Student: The target is an SCP domain-containing protein from Haemonchus, possibly a single domain of it: MLLIFTVISCFLLNVASYETLNGQAKSAFKELSVILNRKIDWSDELEKRALEYLQSPGSVKADVIIKGKKTFPKDDSSPLGVKTWNTFKDRFKKNEKKVRNLPEGSKYGCNLIFKTTAKNQILNGVCLYYKKK

The starting binder is a nanobody, numbered sequentially rather than by an antibody scheme: QLQLQESGPGLVKPSETLSLTCTVSGGSVLGKFELWGWIRQPPGKGLEWIGHIFYRGNTSYEPSLENRVTISVDTSKNQFSLKLSSVTAADTAVYYCARVTFGGPIDHRGQGTLVTVSS

Co-folded model of the target and the binder:
């Protein structure tokens, strides 16, 4: 009984932290994706699956997977959207052909985990693309 | 060689609008994968992000400044600008325009311009 309540309480705190992607980060991901393909739409379901991927990479499959990880100095004051852009800009460029070739009606979603340590800030993120059909 | 130069008044009265322009040379303000933005450093403090503008014209602002700040682009002059309304002494700072790219806040920025808010 007590262990169930403890796990539920901890899970609820983590769910609130993990299920809602920061708005500036979401905007950065969407701006990067739209540069490559204007005919596909963000999916809130794939946003959630992207977080699942970050927690357990073998748990999710997708037609295109764009991963990014970057470390920043602890005193880097740039907002999360800027950090997201700088982490993913070159990864999106590298995947331009794959994303550009996705048919209209394809879906995508992204997520990230951002951690601050004693010395560093660490951004680890992923975008998942699902081809229509 | 990419160069950025801030311009605008160095003294602004309280309650008025701070207005700065960044002239970009050696590159284009229209770069698809480039972010352009403004940062400032108040006396004795660290760098503070004001906001940035994406290729398609969408903006993202520091939440505490959001209702007072506008960043815009003039593609014909290869410039982007900052307007910060209703200024107070707390807005006194060195203001920098920057290309927000790989490498963080000191990658490519202007020399900075001091703006003092004073009667």
């Amino acid at each position: 009984m007590l262990l169930i309540f403890t796990v539920i309480s901890c899970f609820l705190l983590n769910v609130a932290s993990y299920e809602t992607l920061n708005g500036q980060a979401k905007s950065a991901f969407k701006e990067l994706s739209v540069i490559l393909n204007r005919k596909i739409d963000w999916s809130d379901e794939l946003e959630k699956r992207a977080l699942e991927y970050l927690q357990s990479p073998g748990s999710v499959k997708a037609d295109v997977i764009i991963k990014g990880k970057k470390t920043f100095p602890k005193d880097d004051s740039s907002p999360l959207g800027v950090k997201t852009w700088n982490t993913f800009k070159d990864r999106f460029k590298k995947n331009e052909k794959k994303v550009r070739n996705l048919p209209e009606g394809s879906k995508y979603g992204c997520n990230l985990i951002f951690k601050t340590t004693a010395k560093n800030q660490i951004l680890n993120g992923v975008c998942l693309y699902y081809k229509k059909k | 060689q990419l160069q950025l130069q801030e311009s605008g008044p160095g003294l602004v009265k309280p309650s008025e609008t701070l207005s700065l322009t960044c002239t970009v040379s050696g590159g284009s303000v229209l770069g698809k994968f480039e972010l352009w933005g403004w940062i400032r450093q108040p006396p004795g403090k660290g760098l503070e992000w004001i906001g940035h503008i994406f290729y398609r014209g969408n903006t993202s602002y520091e939440p505490s400044l959001e209702n007072r700040v506008t960043i815009s682009v003039d593609t014909s002059k290869n410039q982007f600008s900052l307007k910060l309304s209703s200024v107070t002494a707390a807005d006194t700072a060195v203001y920098y325009c920057a290309r927000v790219t790989f490498g963080g806040p000191i990658d490519h920025r202007g020399q900075g311009t001091l703006v003092t808010v004073s009667s």

Where does it sit?

Tutor: On a mostly helical site. Binder F33 lies against target L32, I35, K89 and K93, binder L35 and F54 meet target W85, and binder R56 and N58 bond to target E31. All structures and outcomes here are computed predictions, so real binding may differ.

Student: What would you expect from mutating the binder E to R at position 34, R to K at 56 and F to Q at 102?

Tutor: Expect much weaker binding. Binder E34 grazes target W85, R56 forms a salt bridge with target E31, and F102 touches target K70. The variant cannot be placed reliably, and no single mutation can be blamed.

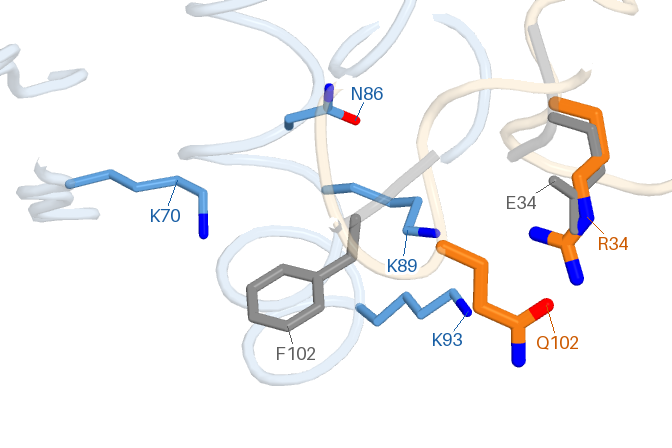
F to Q at 102 and E to R at 34, overlaid on the earlier pose, with old side chains gray, new ones orange, and target K70, N86, K89 and K93 blue. The close-ups each come from a single predicted structure, whose polar contacts are dashed; the text counts only contacts that most of the models share.

Student: How does L to Y at position 35, with R to D at 56 and Y to Q at 61, compare with the starting design?

Tutor: It falls far short in predicted affinity, with no dependable pose. Binder D56 may repel target E31, which arginine attracts, though tyrosine could also disturb leucine's fit against target W85.

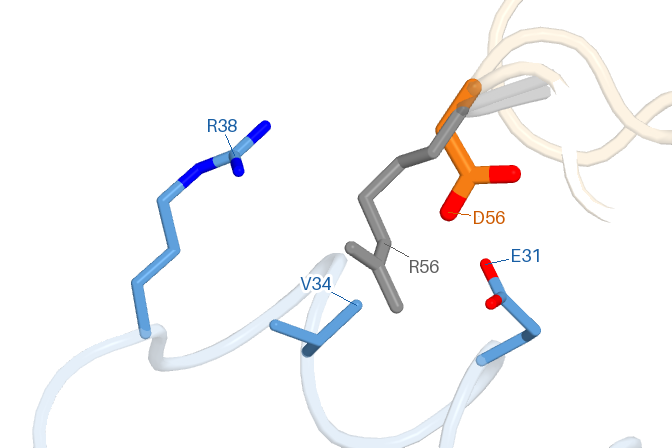
R to D at 56, overlaid on the earlier pose near target E31, V34 and R38.

Student: Does F to E at position 33 outperform the starting design?

Tutor: No, predicted binding is far weaker, and the pose becomes uncertain. The ring of binder F33 covers hydrophobic target L32 and I35, where burying a charge is probably costly.

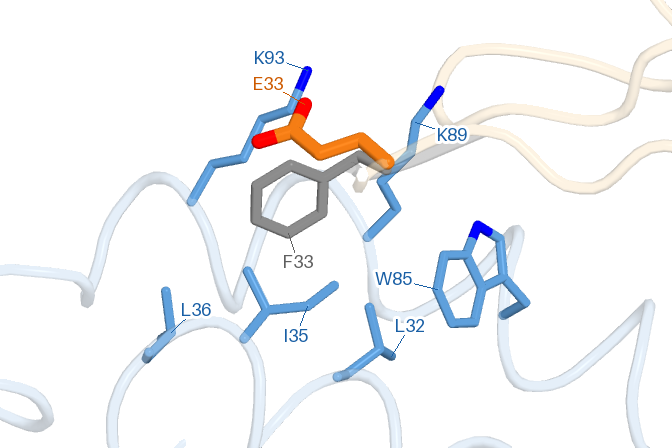
F to E at 33, overlaid on the earlier pose near target L32, I35 and W85.

Student: How would S to D at position 60 change engagement?

Tutor: It strengthens predicted engagement, making this the current lead. Serine's hydrogen bond to target Q24 gives way to packing, and binder W49 loses its bond to the backbone of target S77. These contacts don't explain the gain.

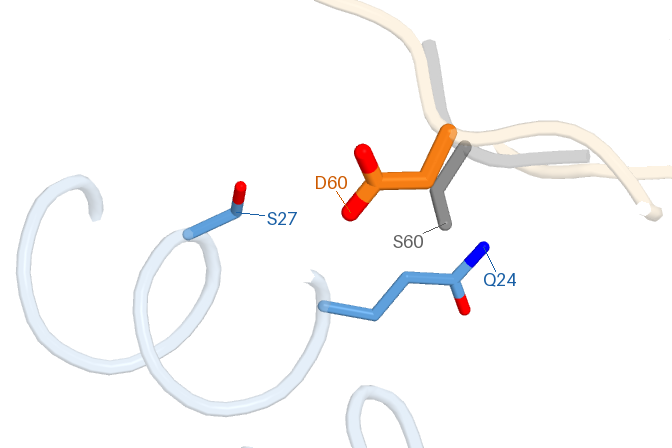
S to D at 60, with target Q24 and S27.

Student: What should I expect from F to R at position 33?

Tutor: Expect far weaker binding, with no reliable pose. Both charges fare badly here, suggesting that the patch around target L32 and I35 needs a nonpolar partner.

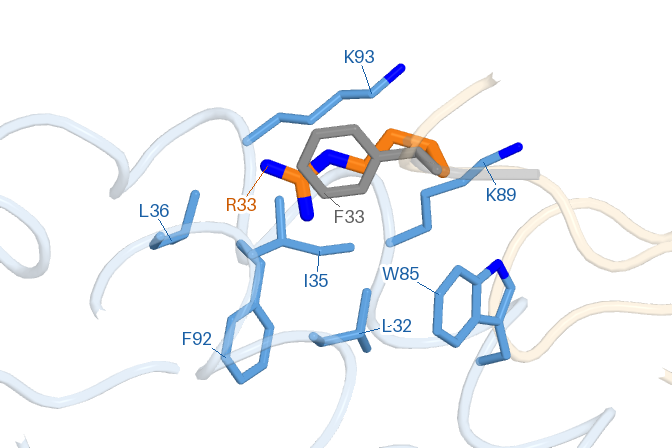
F to R at 33, overlaid on the earlier pose near target L32, I35 and K89.

Student: How does N to Y at position 58 compare with the current lead?

Tutor: Its modelled affinity is far lower. Asparagine hydrogen-bonds to target E31 and rests against it, whereas tyrosine makes those contacts with target S27. The E31 pairing seems more valuable.

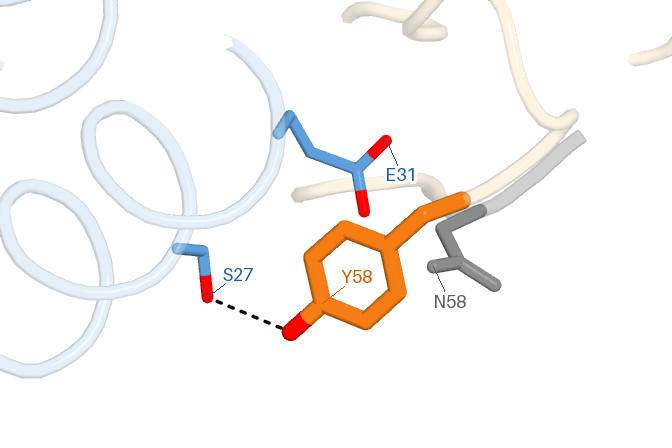
N to Y at 58, with target S27 and E31.

Student: Does F to Y at position 33, with F to D at 54 and F to Y at 102, beat the lead?

Tutor: No, it is predicted to underperform badly, and its placement is uncertain. Aspartate removes the binder ring lying across target S27, A28, E31 and W85, and may repel E31, but its effect isn't isolated.

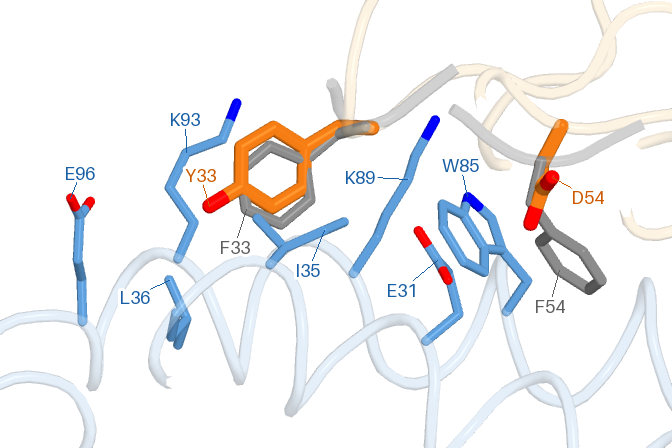
F to Y at 33 and F to D at 54, with target E31, I35 and W85.

Student: How would F to S at position 33, L to W at 35 and T to S at 101 affect engagement?

Tutor: They greatly weaken computed engagement, leaving no trustworthy pose. Serine probably leaves target L32 and I35 uncovered, while tryptophan may crowd target W85, where leucine fits.

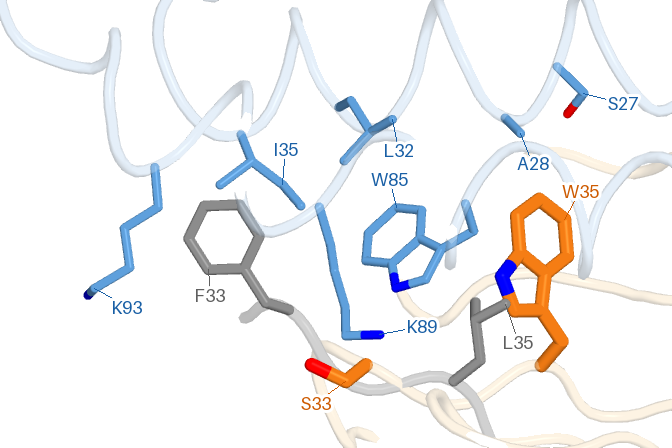
F to S at 33 and L to W at 35, with target L32, I35 and W85.

Student: What would you expect from R to T at position 56 with T to D at 101?

Tutor: Expect stronger binding; both mutations join the lead. Binder T56 replaces the salt bridge to target E31 with a hydrogen bond and packing, and removes a positive charge near target R38. Binder 101 trades a backbone bond to target N86 for a salt bridge with target K89. Either change might outweigh the lost contacts of binder F33 and H52 with target W85 and V82, respectively.

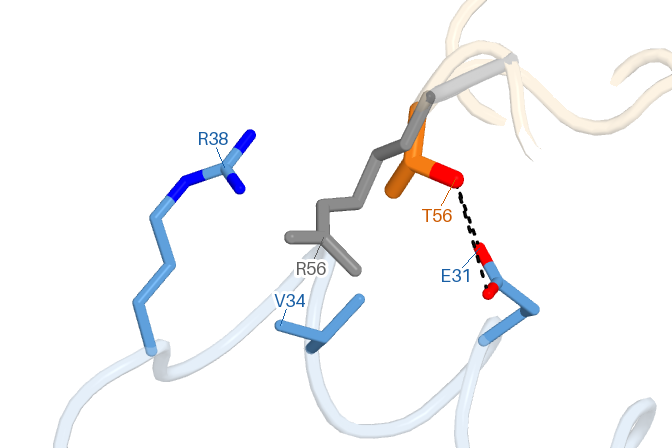
R to T at 56, with target E31, V34 and R38.

Student: How does H to E at position 52, with N to Y at 58 and D to Y at 101, compare?

Tutor: It falls far below the lead in predicted affinity, without a credible pose. Binder H52 only brushes target V82, but the variant also removes the charge facing target K89 and repeats Y58, already unfavorable alone.

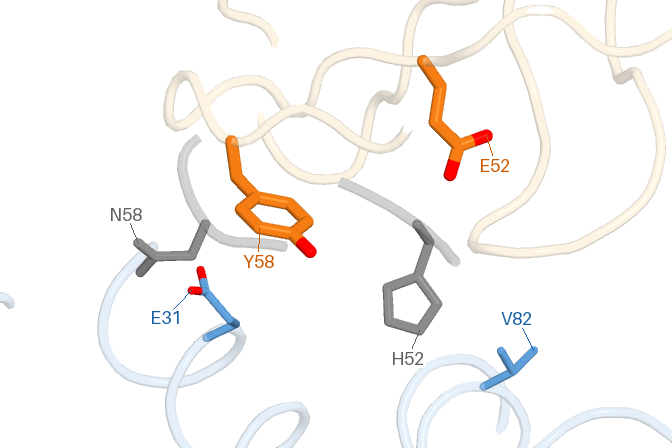
N to Y at 58 and H to E at 52, with target E31 and V82.

Student: Is N to E at position 58 an improvement on the lead?

Tutor: No, modelled binding is weaker. Glutamate still touches target E31 but loses the hydrogen bond, and the like charges probably repel. A new contact between binder W49 and target S78 apparently doesn't compensate.

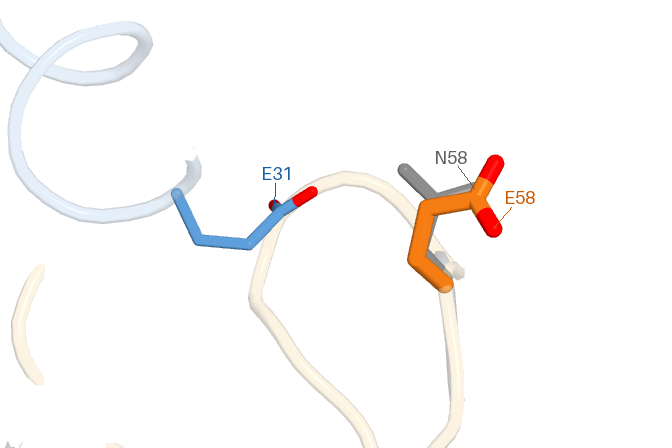
N to E at 58, with target E31.

Student: How would T to N at position 56 with G to R at 103 change engagement?

Tutor: Predicted engagement weakens sharply. Asparagine keeps the hydrogen bond to target E31 but loses the packing, and arginine, like glycine, finds no steady partner. Binder Y55 gains contact with target I35, while binder D101 loses its bridge to target K89. Either mutation could be responsible.

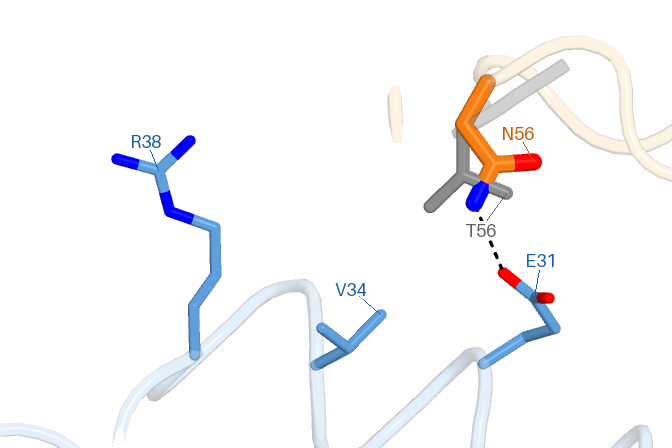
T to N at 56, with target E31, V34 and R38.

Student: What should I expect from L to I at position 35, T to L at 56 and Y to F at 61?

Tutor: Expect much weaker binding. Binder 35 still meets target W85, and binder 61 keeps its backbone bond to target Q24. Leucine touches target E31 and V34 but loses threonine's hydrogen bond, a plausible cost despite extra packing by binder H52 and Y55.

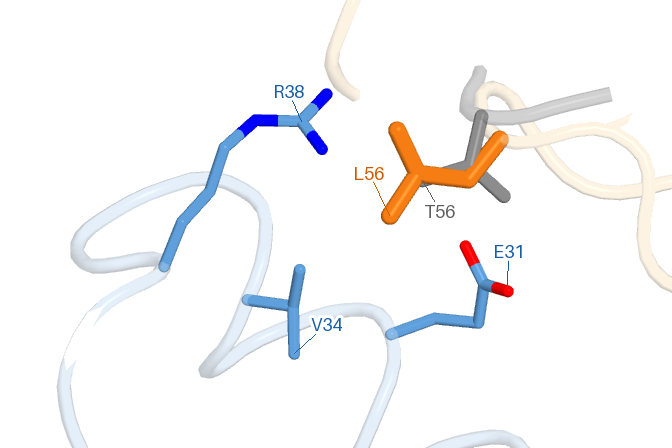
T to L at 56, with target E31, V34 and R38.

Student: How does E to Q at position 34 with I to F at 106 compare?

Tutor: It closely matches the lead in predicted affinity, so neither mutation is kept. Binder 34 merely grazes the target before and after, and neither residue at 106 makes steady contact.

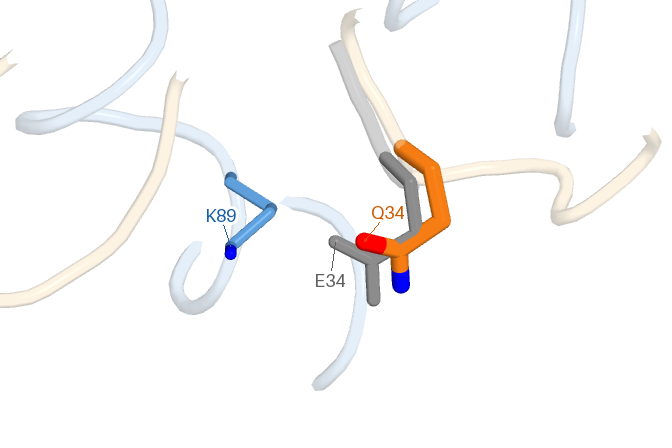
E to Q at 34, with target K89.

Student: Does F to D at position 102, with I to F at 106 and D to G at 107, outperform the lead?

Tutor: Yes, predicted binding is stronger, and all three are kept. Binder 102 exchanges its backbone bond to target N86 for packing against N86 and a salt bridge with target K70. Binder F106 now lies against target S78 and P79, perhaps because its neighbors reshape the loop, although 107 still makes no steady contact. Binder D101 loses its bridge to target K89. No mutation earns the credit alone.

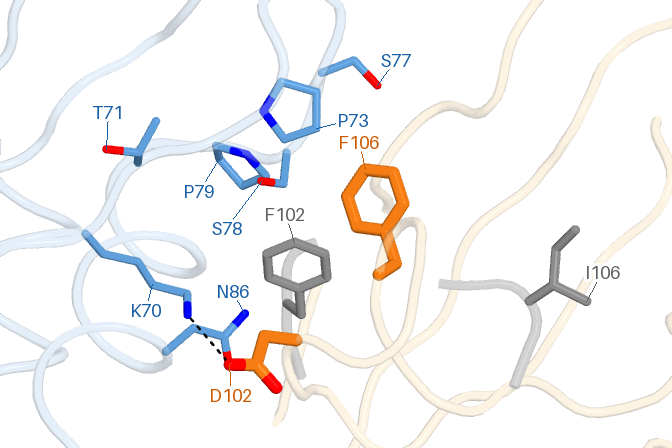
F to D at 102 and I to F at 106, with target K70, S78, P79 and N86.

Student: Which design is best overall?

Tutor: That one, predicted to bind far better than the start. It carries T56, D60, D101, D102, F106 and G107: QLQLQESGPGLVKPSETLSLTCTVSGGSVLGKFELWGWIRQPPGKGLEWIGHIFYTGNTDYEPSLENRVTISVDTSKNQFSLKLSSVTAADTAVYYCARVDDGGPFGHRGQGTLVTVSS

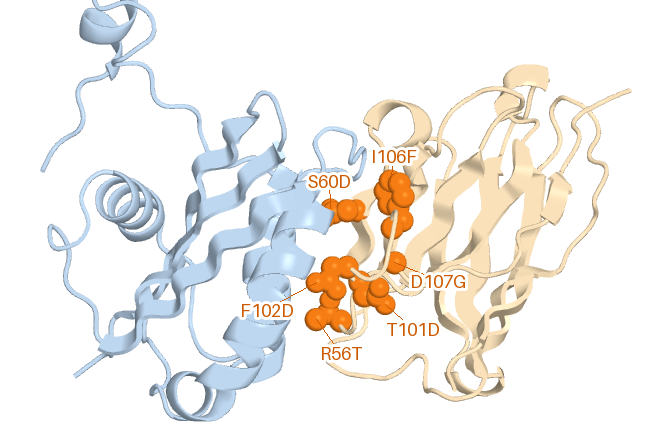
The final complex, with the target pale blue, the binder pale orange and side chains that differ from the start as orange spheres.

Student: What does this target want from a binder?

Tutor: The predictions favor a hydrophobic center: binder F33 against target L32, I35 and L36, and binder L35 and F54 against target W85. Beside it, they favor small, neutral hydrogen-bond donors at binder 56 and 58 for target E31, and aspartate at binder 60 by target Q24. In CDR3, the favored combination has binder D101 making a backbone bond to target N86, binder D102 pairing with target K70, and binder F106 covering target S78 and P79.

They disfavor charge at binder 33 and tyrosine or glutamate at 58. Acids at binder 54 or 56 also look risky, though that evidence comes only from combined mutations.